Changing a nanobody against an SMI1/KNR4 family protein

The target is an SMI1/KNR4 family protein from Bacillota, possibly a single domain of it.

Target sequence: MSSNLIEILKNNSEVIHGQGVSISKVKEAAKMLELTFSLDYIDYLEHFGILAYDGHELTGLIGDDRTNVVNITKELWKENPLIPHNLYVIEDTGIDTIVVWQNEKGQIFQSAVGLEPVKICDSLIEFLFDY

Starting nanobody, numbered sequentially along the chain: QVQLQESGGGLVQPGGSLRLSCAASGLTSNRYIGSWYRQAPGKERELVATTSRIAGLTQYADSVKGRFTISRDNAKNTVSLQMNSLKPEDTAVYYCNLRLRNYPGTYDYWGQGTQVTVSS

The two are predicted to dock like this:
């Protein structure tokens, strides 16, 4: 499943991405957030570091504070106290306060201001291509 | 209503430069992926360059790497393509595309195209 995601994204000329990051950097980020990244998010970070596709702008470990998953997750936890801290931000949409989160199992959730997150799909690949 | 206005095409000698511009009106967000495509007679439309709001995140077709530079001005909602060292094979109609995410799905906005002709 994770290798399918990487192969699909690498072979898509419309995907824009950075450089992959080491597993040690990924583990450091998870430790700073005190949570577990999903297998597909780990693979994504290791191969791409950061990614934009089809209007999506995913968080990652390359770039500045606004795209860094550690920084944006900590910021948005403060803004919505209803978010469980096992969820990390995979995209801050900038539309109607919608934020997209993922858990350790790869499940994807959407939240709006003042509301609990709601599950929308089961994987990063599903999110990128169906949402 | 979003509308794209392209400019900057024209006739230029080999080795010359042109700058294409794509100005968007009616946008309420700078969260879009901006792209330039081109289509030569008898060929399929191909992606030339893509940029996102994420700083420095760009991609180019192999045939234009090192010669073309895509950029964006978020305050003006403008996406530009600087084309240097132009070759006859760059002759095509160039199209601006802005793709905005709507959850789920996307909206695509296309310009009408601007002709670039590289000829001595």

All structures and outcomes here are model predictions, and experiments might show something different.

The first trial makes L100I in the nanobody's CDR3, and predicted binding is reduced. Leu100 has no stable contact with the target, and with isoleucine the model cannot place the binder reliably, so the contacts do not explain the loss. The starting design remains the template, the best design so far and the one that receives the next change.

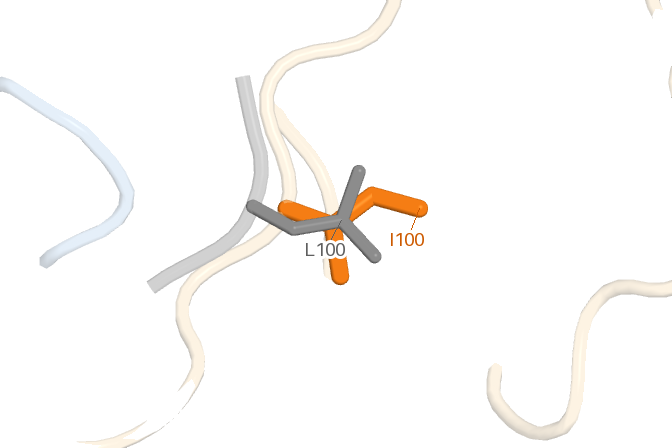
L100I, with the old side chain in gray and the new one in orange; target residues, blue in these close-ups, are too distant to be drawn here. Only one of the repeated predictions is pictured each time, with dashes for its possible hydrogen bonds; only those that persist from model to model count as bonds in the text.

Trial 2 makes S52A in CDR2, and predicted affinity is higher. Ser52 grazes the target's Ile16, Ala52 and Glu57, while alanine keeps only the light contacts with the two nonpolar residues. The binder's Ile54 now packs against target Ala52, and its Ala55 against target Ile50, although its Arg53 loses a backbone hydrogen bond and its Tyr103 leaves target Phe127. Removing a hydroxyl may let CDR2 settle onto this hydrophobic patch. S52A enters the template.

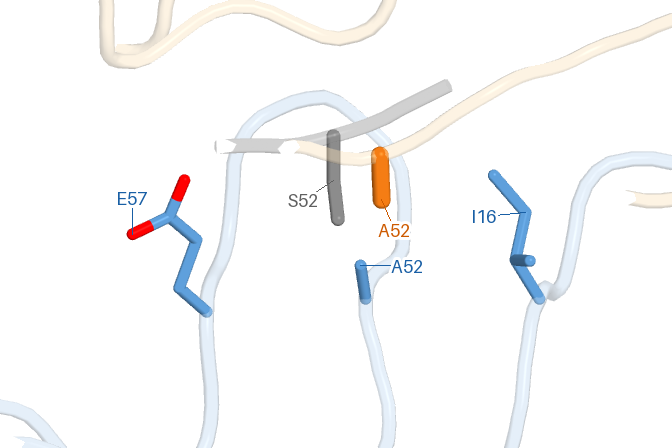
S52A beside target Ile16, Ala52 and Glu57.

Trial 3 applies L100I to the new template, and the result is inferior by the score. Neither side chain holds a contact with the target. Elsewhere, the binder's Arg31 gains a hydrogen bond to the backbone of target Gly55, and its Tyr103 stops packing on target Glu91. Isoleucine branches closer to the backbone than leucine does, so any effect probably comes through loop shape. Leu100 stays.

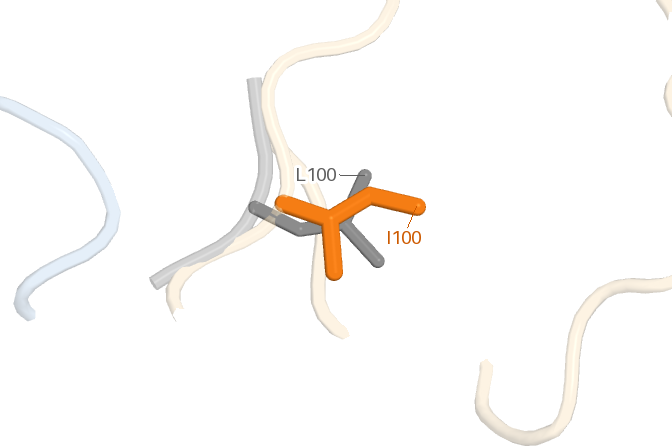
L100I, with no target residue near enough to draw.

With L57Y in CDR2, trial 4 gives much lower predicted affinity. Leu57 lies against the target's Ile16, His17 and Ile50, a largely nonpolar surface. With tyrosine, no dependable binding arrangement emerges. The larger ring may be hard to accommodate with the rest of CDR2 as it stands, and the change is dropped.

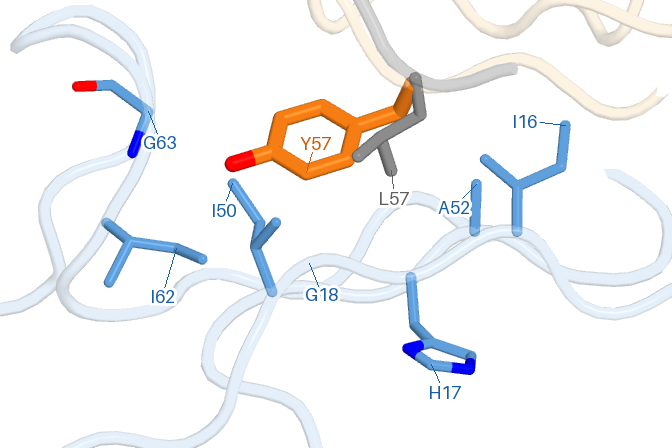
L57Y near target Ile16, His17, Gly18 and Ile50.

Trial 5 makes R101V in CDR3, and predicted binding is greatly reduced. Arg101 forms a salt bridge with target Asp54, hydrogen bonds to His56 and to the backbones of Asp54 and Tyr131, and packs along the target from Asp54 to His56. Valine has neither the reach nor the polar groups for this, which probably explains why the modelled complex becomes uncertain. Arginine is kept.

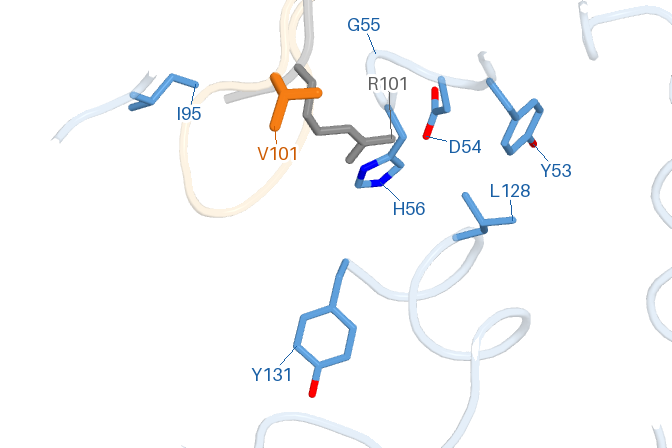
R101V with target Asp54, Gly55, His56 and Tyr131.

Trial 6 pairs changes in CDR1 and CDR3, I33L/N102D, and is inferior by the score. The binder's Ile33 rests on the target loop from Ala52 to Gly55, while its Asn102 only brushes target Ile95. The variant has no reliable placement. Leucine might fit the loop less well, or aspartate might be unwelcome near an acidic target, but the pair does not separate these possibilities. Neither is adopted.

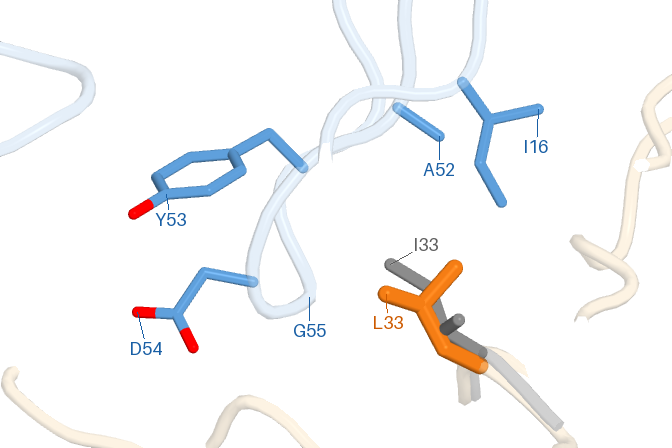
I33L beside target Ala52, Tyr53, Asp54 and Gly55.

In trial 7, L57H leaves predicted affinity far lower. Leucine's packing against the target's Ile16, His17 and Ile50 gives way to a complex the model cannot settle. A polar imidazole may be a poor partner for those isoleucines, and the template keeps Leu57.

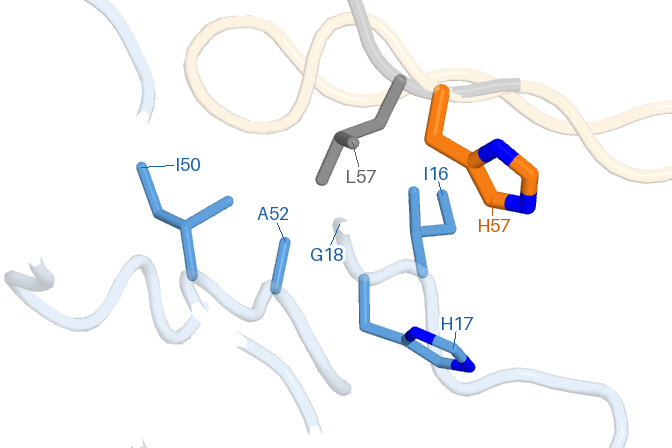
L57H near target Ile16, His17 and Ile50.

Trial 8 makes G105L in CDR3, and predicted binding is sharply reduced. Gly105 makes only glancing contact with target Tyr131, yet leucine leaves the binder without a well-defined position. Glycine permits backbone angles that other residues resist, so the loop may need it in order to turn. The change is discarded.

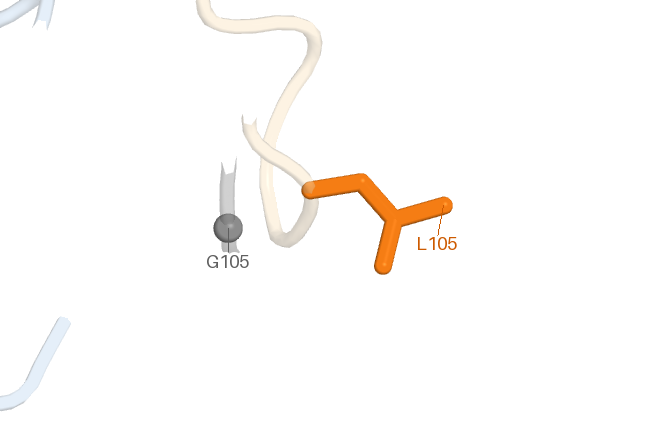
L105 in place of glycine, the change G105L, with no target residue near enough to draw.

L57V, in trial 9, is far inferior by the score. Valine is hydrophobic like leucine, but shorter and branched next to the backbone, and it yields no trustworthy complex. Leucine's fit to the target's Ile16, His17 and Ile50 seems to depend on shape as well as hydrophobicity. The template is unaltered.

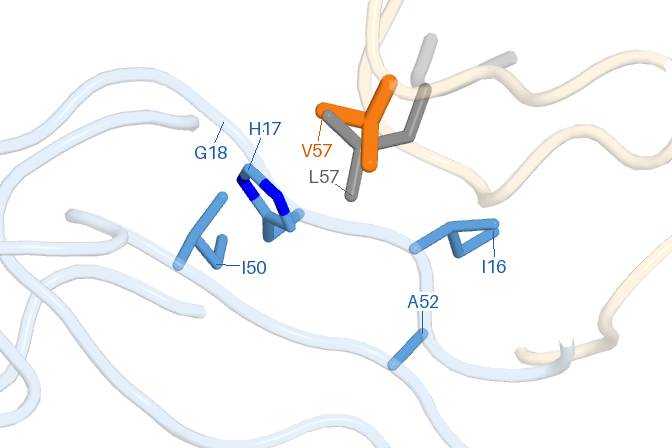
L57V near target Ile16, His17 and Ile50.

Trial 10 combines L57I/R99A, and predicted affinity is much lower. The first change reshapes the CDR2 side chain lying on target Ile16, His17 and Ile50. The second removes a CDR3 arginine that forms salt bridges with target Glu14 and Asp54. The resulting placement is uncertain, and since either change could be responsible, neither can be blamed alone. Both are dropped.

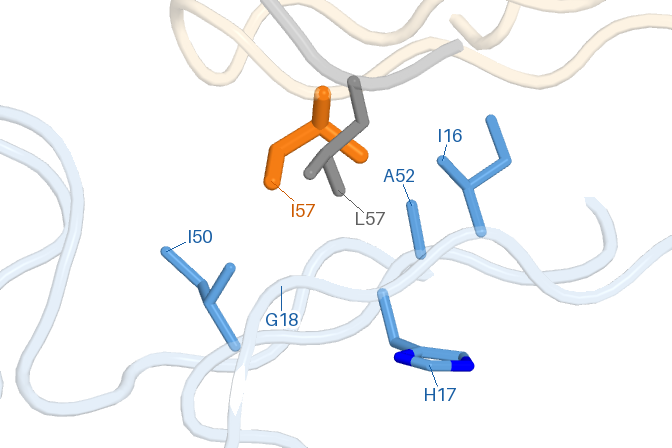
L57I near target Ile16, His17 and Ile50.

Trial 11 makes R31K/G105E, and predicted binding is greatly reduced. Arg31 in CDR1 forms salt bridges with target Glu57 and Glu91, hydrogen bonds to the backbones of Asp92 and Thr93, and packs on Glu57 and Thr93. Lysine keeps the charge but offers fewer hydrogen-bonding options. Glutamate adds negative charge and replaces the binder's Gly105, beside target Tyr131. No reliable complex results, so the individual effects remain unknown, and the pair is set aside.

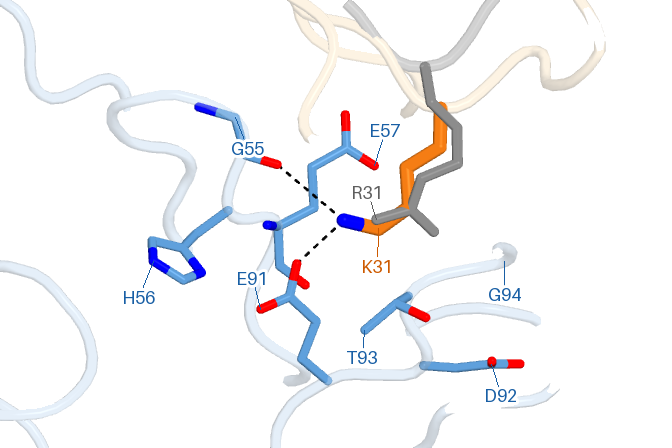
R31K with target Glu57, Glu91, Asp92 and Thr93.

Trial 12 reverses a charge in CDR2 with R53D, and predicted binding is improved. Arg53 packs on target Glu57 and forms a salt bridge with it. Asp53 instead pairs with target Arg66, while sitting near the like charge of Glu57. The binder's Arg31 loses its salt bridges and comes near target Arg66, and its Arg101 stops packing on target Asp54. The new ion pair may help, but with so much lost, the contacts do not fully explain the gain. R53D joins the template.

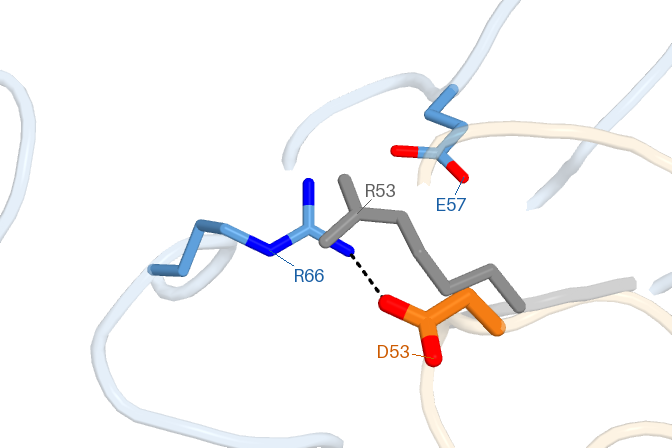
R53D with target Glu57 and Arg66.

T50N in CDR2 makes trial 13 superior by the score. Thr50 packs against target Ile16. Asparagine preserves that contact and adds a hydrogen bond to the backbone of target Glu14. Its longer reach and amide group appear to suit a loop that offers both a nonpolar side chain and an accessible backbone. T50N is carried forward.

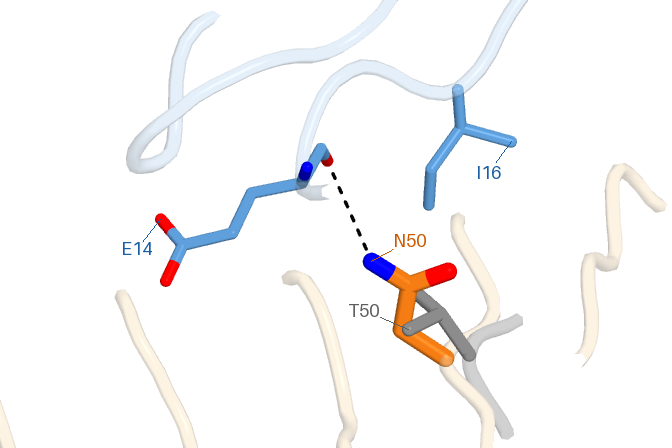
T50N with target Glu14 and Ile16.

Trial 14 makes L57S, and predicted affinity is lower. In this template, Leu57 packs on target Ile16 and His17, which the small serine only skims. The binder's Ile54 also comes off target Ala52, its Tyr103 off target Ile98, and its Arg31 off target Glu57. Polar contacts appear between its Asp53 backbone and target Glu57, and between its Arg101 and target Asp54, but they apparently cannot offset the lost packing. Serine is not kept.

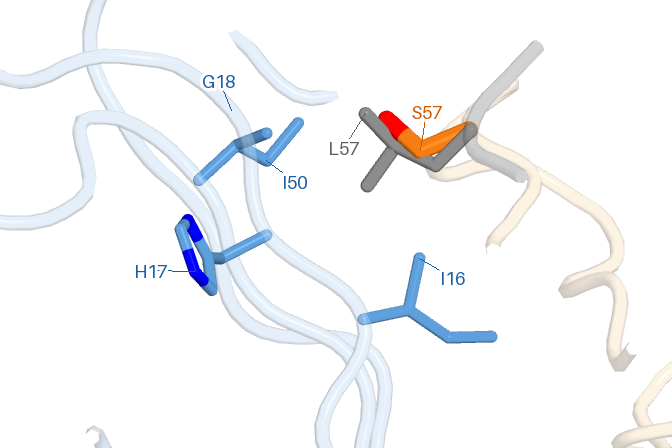
L57S near target Ile16 and His17.

With I33F/T106K in trial 15, predicted binding is strongly reduced. In CDR1, Phe33 reaches target Ile16 and keeps Ala52, Tyr53 and Gly55, but loses isoleucine's contact with Asp54. In CDR3, Lys106 replaces threonine's hydrogen bonds to target Asp54 with a salt bridge. The binder's Arg101 also gains bonds to that aspartate, but its Arg31 loses contacts with target Glu57 and Thr93, and its Tyr103 leaves target Ile95. Added bulk may disturb the fit, though neither change is tested alone. The template stays as it is.

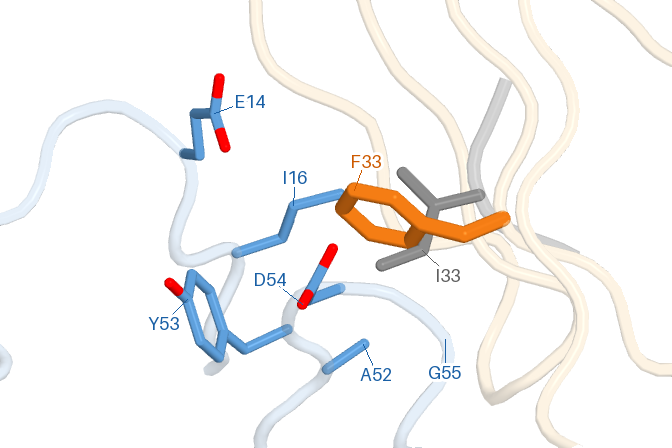
I33F with target Ile16 and the loop from Ala52 to Gly55.

Trial 16 makes L57Y/T58S in CDR2, and predicted affinity is higher. Tyr57 packs on target Gly18 and Ile50, in place of leucine's Ile16 and His17. Ser58, like the threonine before it, just grazes target Ile16. The backbones of binder Asp53, Ile54 and Ala55 now hydrogen bond to target Glu57, while Asp53 loses its salt bridge to target Arg66 and Ile54 leaves target Ile50. The loop seems to have reseated itself. L57Y alone fared far worse in trial 4, so the difference could lie with Ser58, with the Asp53 and Asn50 acquired since, or with their combination. Both changes enter the template.

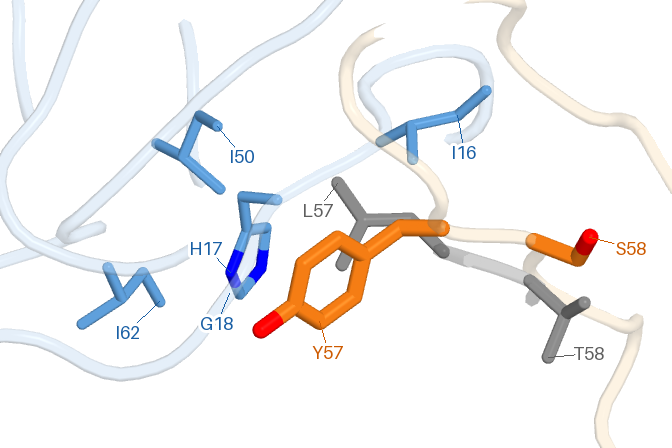
L57Y/T58S with target Ile16, His17, Gly18 and Ile50.

Trial 17 makes I33V/P104L and is far inferior by the score. Valine shortens the CDR1 side chain covering target Ala52 to Gly55, and leucine replaces a CDR3 proline that packs on target Tyr131. The model finds no dependable complex. Thinner packing, a less constrained loop or both could be the cause, and neither change is retained.

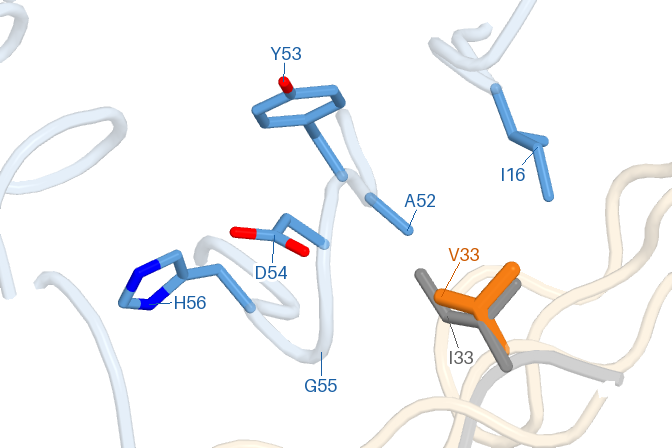
I33V beside target Ala52, Tyr53, Asp54 and Gly55.

The best design overall is that of trial 16, carrying T50N/S52A/R53D/L57Y/T58S, all in CDR2. Its predicted binding is greatly improved over the start, and its interface is modelled with confidence.

Final sequence: QVQLQESGGGLVQPGGSLRLSCAASGLTSNRYIGSWYRQAPGKERELVANTADIAGYSQYADSVKGRFTISRDNAKNTVSLQMNSLKPEDTAVYYCNLRLRNYPGTYDYWGQGTQVTVSS

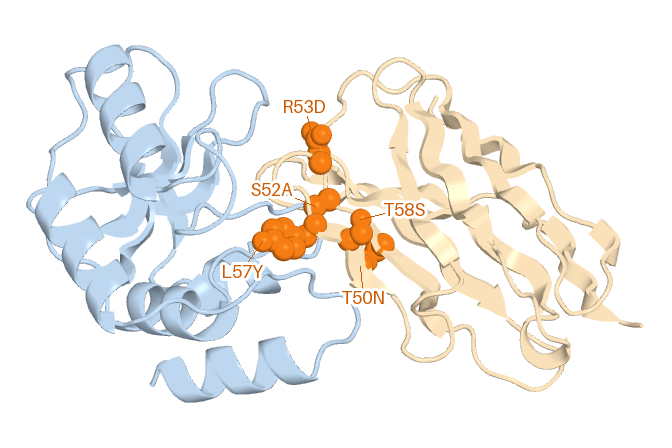
The final complex, with the target in pale blue, the binder in pale orange and the side chains that differ from the start as orange spheres.

The predictions favor a binder that meets the target's acidic Glu14 and Asp54 with long, positive side chains. Arg99 bridges both, and Arg101 pairs with Asp54 while bonding to the target backbone. The binder's Arg31 bonds to the backbone of target Asp92 and Thr93, and its Ile33 covers target Ala52 to Gly55. In CDR3, Tyr103 bonds to target Glu91 and packs on Thr93, Ile95 and Tyr131, while Pro104 and Gly105 also lie against target Tyr131. Of these binder positions, only 101 and 105 are tested by single changes, so support for the others comes from contacts or paired changes.

In CDR2, the predictions favor an amide at position 50 to reach the backbone of target Glu14, alanine at 52, and aspartate over arginine at 53. Position 57 does best with a sizeable side chain fitted to the target patch around Ile16 and Ile50: leucine in the earlier templates, or tyrosine together with Ser58 in the later one. In the final model, the CDR2 backbone holds target Glu57, the binder's Gln59 bonds to the target backbone from Ser13 to Val15, and framework Tyr37 and Leu47 meet target Glu14.

The predictions disfavor valine, histidine or serine at binder position 57, valine for Arg101, leucine for Gly105 and isoleucine for Leu100. Every pair that alters Ile33 also fares worse, so the predictions favor leaving CDR1 and CDR3 intact and adjusting the fit through CDR2.